User: How can a helical binder cover a site that mixes greasy strand residues with polar helix and loop residues? The target is the C-terminal domain of a TonB family protein from Enterobacterales.

Target: MSGHQGWQSEVHQRIAKTKRYPRAALRYRSTGVSHIKVVLDSRGQVIAASLLNSSGTKILDKEALATISRAAPFPTPPETLLVDGRVEFIAPIVFDTTSI

Starting minibinder: MSFLELLDRILRAYARFFRRLLRYSPSASRVDRRLAREFLKLFRRYRRAKRRGASREELIELALIAYATGNYGVYLIERDANQ

In silico complex, binder last:
Amino acid sequence: MSGHQGWQSEVHQRIAKTKRYPRAALRYRSTGVSHIKVVLDSRGQVIAASLLNSSGTKILDKEALATISRAAPFPTPPETLLVDGRVEFIAPIVFDTTSI
Amino acid sequence: MSFLELLDRILRAYARFFRRLLRYSPSASRVDRRLAREFLKLFRRYRRAKRRGASREELIELALIAYATGNYGVYLIERDANQ
Repeated sequence: MSGHQGWQSEVHQRIAKTKRYPRAALRYRSTGVSHIKVVLDSRGQVIAASLLNSSGTKILDKEALATISRAAPFPTPPETLLVDGRVEFIAPIVFDTTSI
Repeated sequence: MSFLELLDRILRAYARFFRRLLRYSPSASRVDRRLAREFLKLFRRYRRAKRRGASREELIELALIAYATGNYGVYLIERDANQ
């Protein structure tokens, strides 16, 4: 219970550290937020990732999915968050030119 | 109360918070303002779907997308305030 918010914080930090701005998106100054549905196993490995809501730019959406893949393994989910050994969450992946 | 009713309440609270941020906090970071605008866009999409009588499954999905965006925005603001 008490580690729930701490775990979410670690996940956000892992994603932010792993995210890369695609060169093509920088060239066109594309920005936006992709929403990725992520399923992790009990060890933080990615079982599934899918685009729920587009940033408006396919290049950014592709990078958002790649970011989730590269970030694995995520920090180990607390047992209280696991349902049948899995946790599911939505990750907003923000692309803004100042976040480079 | 139902899960969707709980989400709806949280979304309305986030909407009040992010509208105030955009109107009254010009010093808020560009990322914070982007997340506020993104949240409000997603919240309007959720509300439009609710008004047209979308299925419970569709409303939950839209609400969860908005919630994840609002939750992350609040997390960033709170983290920075607690440095």

Reply: It has to bury the nonpolar patch while finding partners for the polar groups it covers. All structures and outcomes here are computed estimates of binding, not measurements.

User: Take L42V/T69I. Binder L42 grazes target H35 and N53, and T69 hydrogen-bonds to H35.

Reply: Computed binding goes down sharply, and no reliable pose emerges. Isoleucine lacks the hydroxyl for that bond, though L42V may contribute.

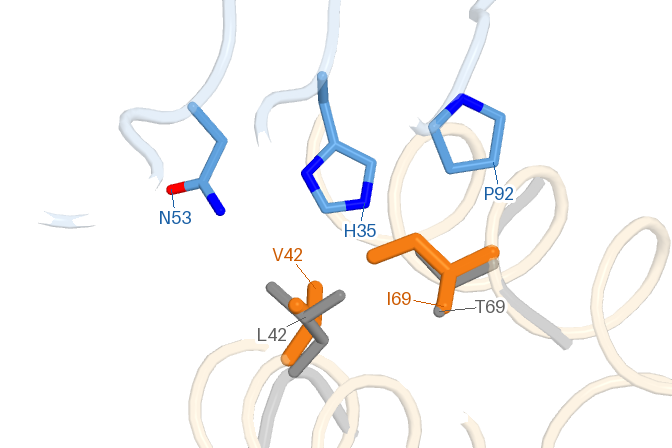
L42V/T69I overlaid on the parent's pose near target H35 and N53, with old side chains gray, new ones orange and target residues blue. These views use one predicted model apiece and draw its polar contacts as dashes; only those that persist from model to model count as bonds in the text.

User: And E38Y/Y72N? E38 lies against target V33, and Y72 against H12, P92 and V94.

Reply: It ranks far lower, with no dependable placement. Asparagine probably cannot cover the ring's patch, but Y38 may also interfere.

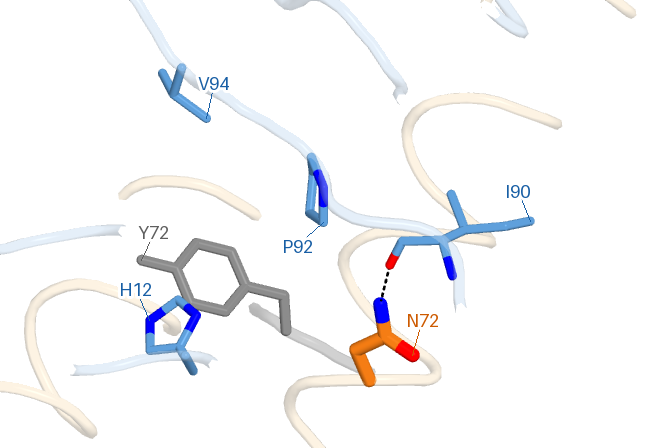
Y72N with target H12, P92 and V94.

User: What about R34I/Y75E? R34 salt-bridges target D96, hydrogen-bonds to T31 and touches V33. Y75 rests on target S9 and H12.

Reply: This variant outperforms the start in silico and becomes the parent. I34 packs against D96, while E75 hydrogen-bonds to S9 and H12. Those bonds may outweigh the lost salt bridge, though neither substitution is isolated.

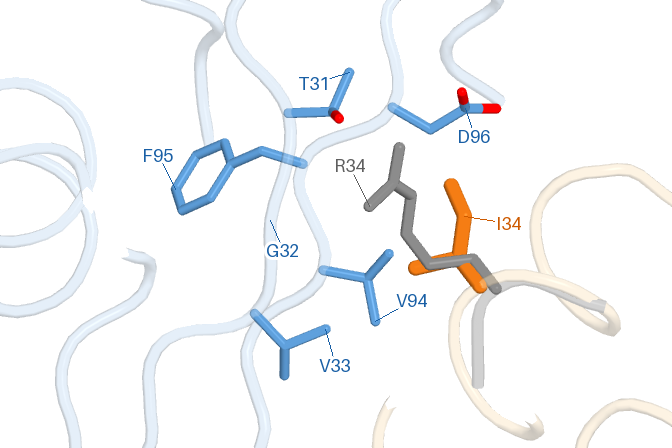
R34I among target T31, V33, V94 and D96.

User: I65F/Y72N? I65 nestles against target H35, L52 and N53, and Y72 against H12 and P92.

Reply: It is computed to be very unfavorable, and the pose is uncertain. Y72N recurs, casting suspicion on losing that ring, although phenylalanine could crowd position 65.

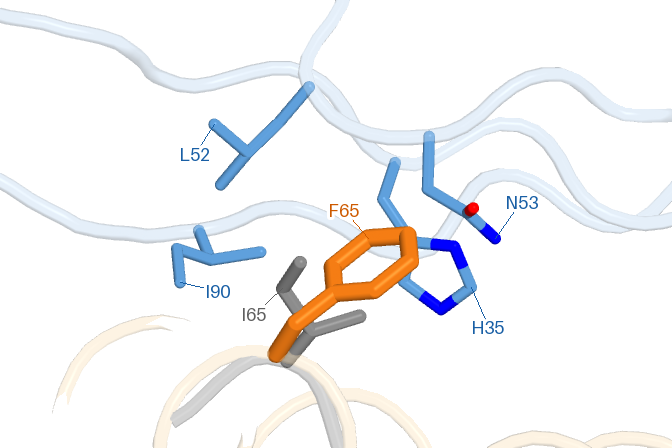
I65F overlaid on the parent's pose beside target H35, L52 and N53.

User: L6R/E38T? L6 has no lasting target contact, and E38 touches target V33 and H35.

Reply: Computed binding holds about level, so the parent stays. R6 remains off the interface, T38 keeps V33, and binder N71 gains a hydrogen bond to target Q8. Position 38 apparently tolerates a shorter, neutral residue.

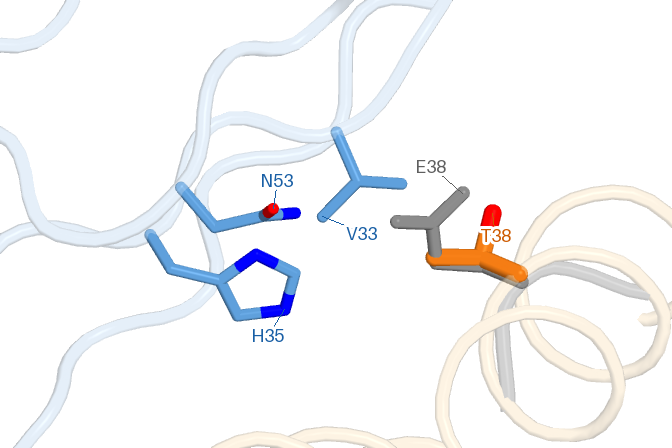
E38T near target V33 and H35.

User: E61L/E75S? E61 touches target L52, and E75 bonds to S9 and H12.

Reply: The pair is predicted to impair binding. L61 still meets L52 and binder N71 bonds to target Q8, but S75 only brushes Q5. Serine is probably too short to replace glutamate.

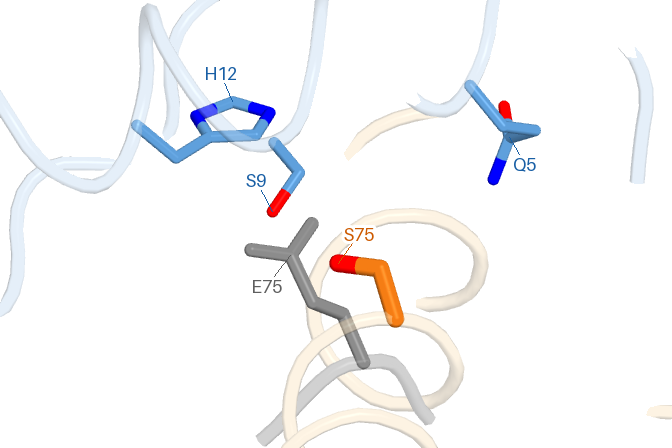
E75S with target Q5, S9 and H12.

User: R30E/Y67M? R30 salt-bridges target D96 and touches T98, while Y67 makes no stable target contact.

Reply: Computed binding goes up, making this the new parent. E30 hydrogen-bonds to target T97, including its backbone, which may offset sitting near the like-charged D96. Binder I34 gains target T31, and E38 bonds to N53. M67 stays off the interface, but an indirect contribution is possible.

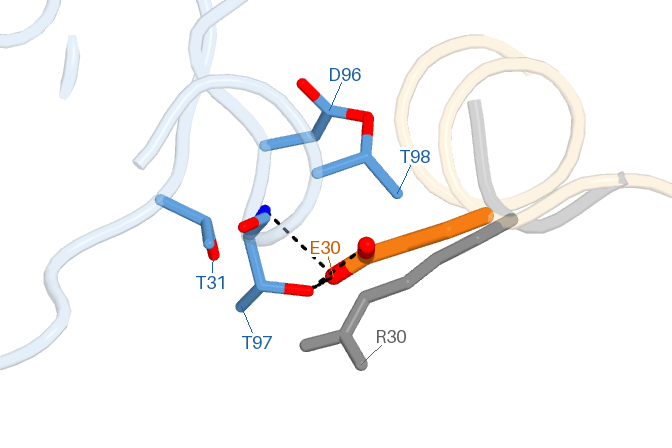
R30E beside target D96, T97 and T98.

User: E30I/L35A? E30 has those bonds to target T97, and L35 packs against V94.

Reply: It underperforms heavily in silico. I30 only touches T98, A35 loses V94, and the new contacts of binder I34 and E38 disappear. Lost polar bonds and lost packing could both matter.

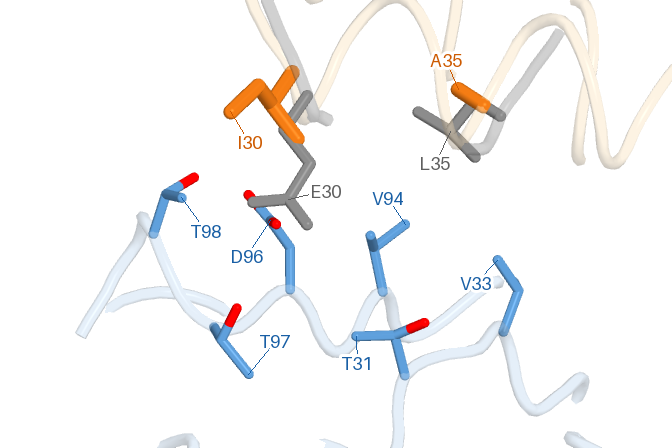
E30I/L35A near target V94, T97 and T98.

User: L35F/R79A? L35 meets target V94, and R79 leans on Q13.

Reply: The variant ranks much lower. A79 loses Q13, and binder E30 gains a backbone bond to target T98. F35 still touches V94, but binder I34, Y72 and E75 each lose packing, suggesting that the larger ring disturbs the fit.

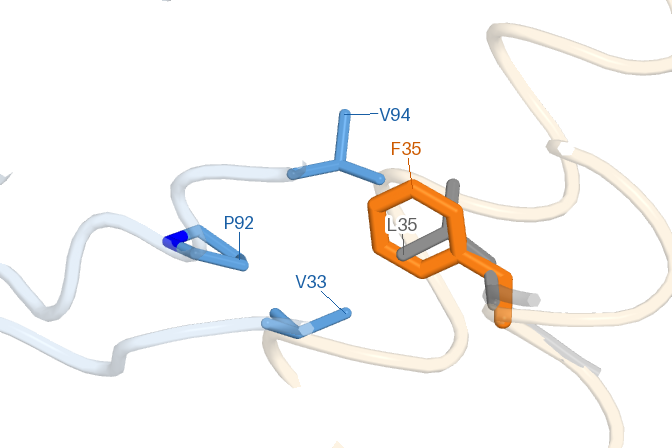
L35F with target V33, P92 and V94.

User: E75T/R79A? These residues contact target S9, H12 and Q13.

Reply: This is computed to be unfavorable. Neither replacement keeps a stable contact, probably because both fall short of the target's helix.

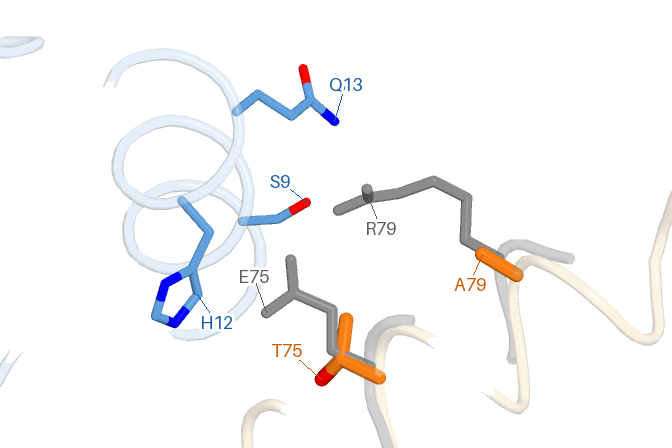
E75T/R79A facing target S9, H12 and Q13.

User: E30M/R45E? E30 hydrogen-bonds to target T97, and R45 to N53.

Reply: Computed binding goes down. M30 rests on D96 and T98 without bonding, E45 loses N53, and binder I34 and E38 lose their T31 and N53 contacts. Missing hydrogen bonds at either site could explain it.

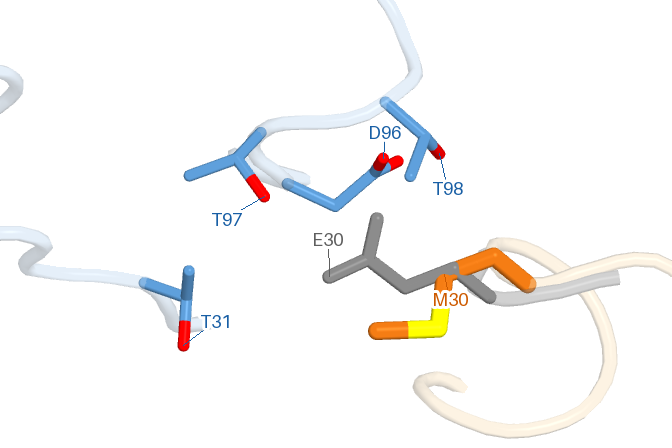
E30M near target D96, T97 and T98.

User: T69I/E75D? T69 bonds to target H35, and E75 to S9 and H12.

Reply: It is predicted to impair binding severely, leaving no trustworthy pose. T69I is again implicated, though aspartate's shorter reach may add to the loss.

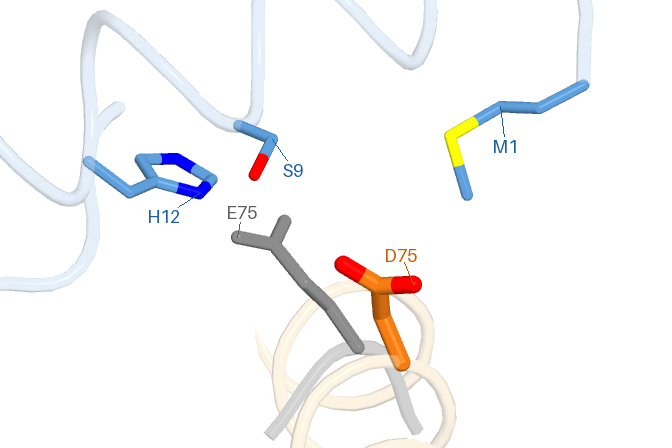
E75D with target S9 and H12.

User: V31R/R79Q? Binder V31 touches target D96, and R79 touches Q13.

Reply: The ranking is essentially unchanged, and the parent is kept. R31 packs on D96, Q79 bonds to S9, and binder E30 adds a backbone bond to target T98. Arginine seems replaceable at 79.

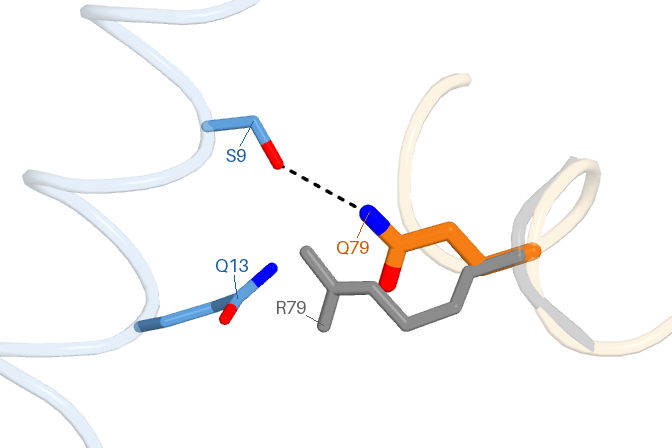
R79Q near target S9 and Q13.

User: E61L/T69S? E61 skims target L52, and T69 bonds to H35.

Reply: Computed binding drops steeply. L61 still skims L52, S69 keeps the bond, and binder I34 loses target T31. These contacts hardly explain so large a fall. Threonine's methyl may matter, but E61L also appeared in an earlier unfavorable variant.

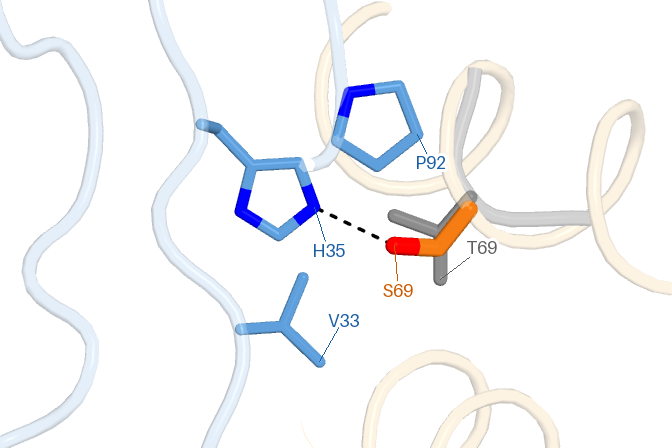
T69S beside target V33, H35 and P92.

User: E30R/E75A? The two glutamates bond to target T97, S9 and H12.

Reply: This ranks lower than the parent. R30 bonds to T98 instead, A75 loses contact, and binder V31, I34 and Y72 shed packing. Opposite charge near target D96 apparently does not make up for these losses.

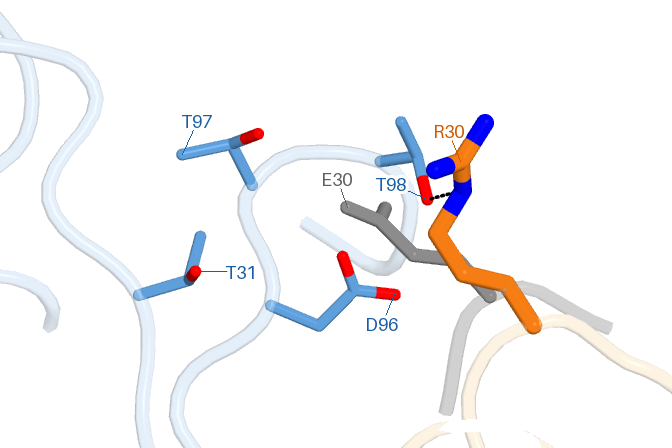
E30R with target D96, T97 and T98.

User: E30Q/L35F? E30 bonds to target T97, and L35 sits against V94.

Reply: In silico, it underperforms by a wide margin. Q30 keeps the T97 bonds and adds one to T98's backbone. F35 touches V94, yet binder Y72 loses V94 and E75 loses packing on H12. That repeats the earlier L35F pattern, making phenylalanine the likelier cause.

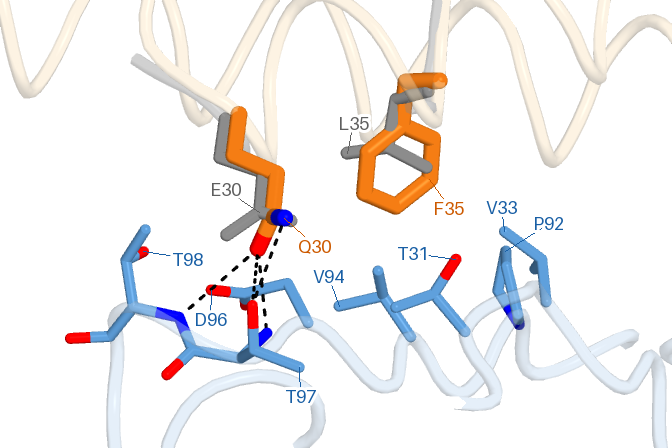
E30Q/L35F near target V94, D96 and T97.

User: V31T/E61D? Binder V31 contacts target D96, and E61 grazes L52.

Reply: Computed binding stays about the same, so neither substitution is kept. T31 of the binder hydrogen-bonds to target D96, while D61 loses contact. Both positions look peripheral, unless the effects cancel.

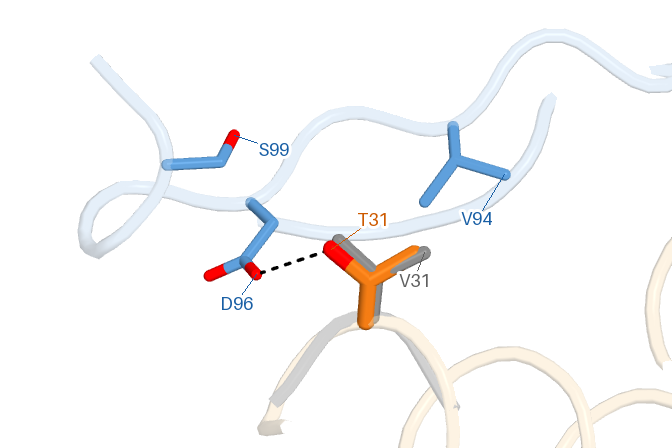
V31T beside target V94, D96 and S99.

User: Which design ranks highest overall?

Reply: The one carrying R30E/R34I/Y67M/Y75E, which ranks far above the start and has a confidently predicted interface.

Its sequence: MSFLELLDRILRAYARFFRRLLRYSPSASEVDRILAREFLKLFRRYRRAKRRGASREELIELALIAMATGNYGVELIERDANQ

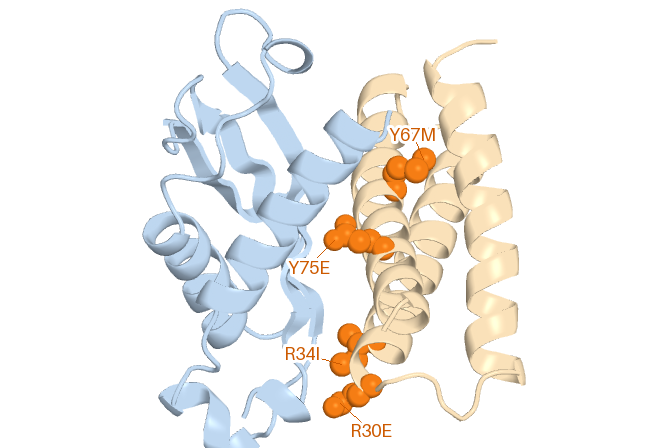
The final complex, with the target pale blue, the binder pale orange and substituted side chains as orange spheres.

User: What does this target want from a binder?

Reply: The predictions favor a closely fitted nonpolar center. Binder L35 and I34 meet target V94, Y72 covers H12, P92 and V94, A68 meets I90, and I65 lies against H35, L52 and N53. That suggests medium aliphatic side chains at 34, 35 and 65, and an aromatic ring at 72.

Around this center, they favor hydrogen-bonding groups with the right reach: glutamate at 75 for target S9 and H12, glutamate at 30 for T97, threonine at 69 for H35, and arginine at 45 for N53. Salt bridges to target D96 appear dispensable, and binder positions 31, 38 and 79 allow some variation.

They disfavor variants with alanine or phenylalanine at 35, asparagine at 72, isoleucine or serine at 69, leucine at 61, nonpolar residues at 30 or short ones at 75. Because every variant pairs two substitutions, each of these preferences remains an inference.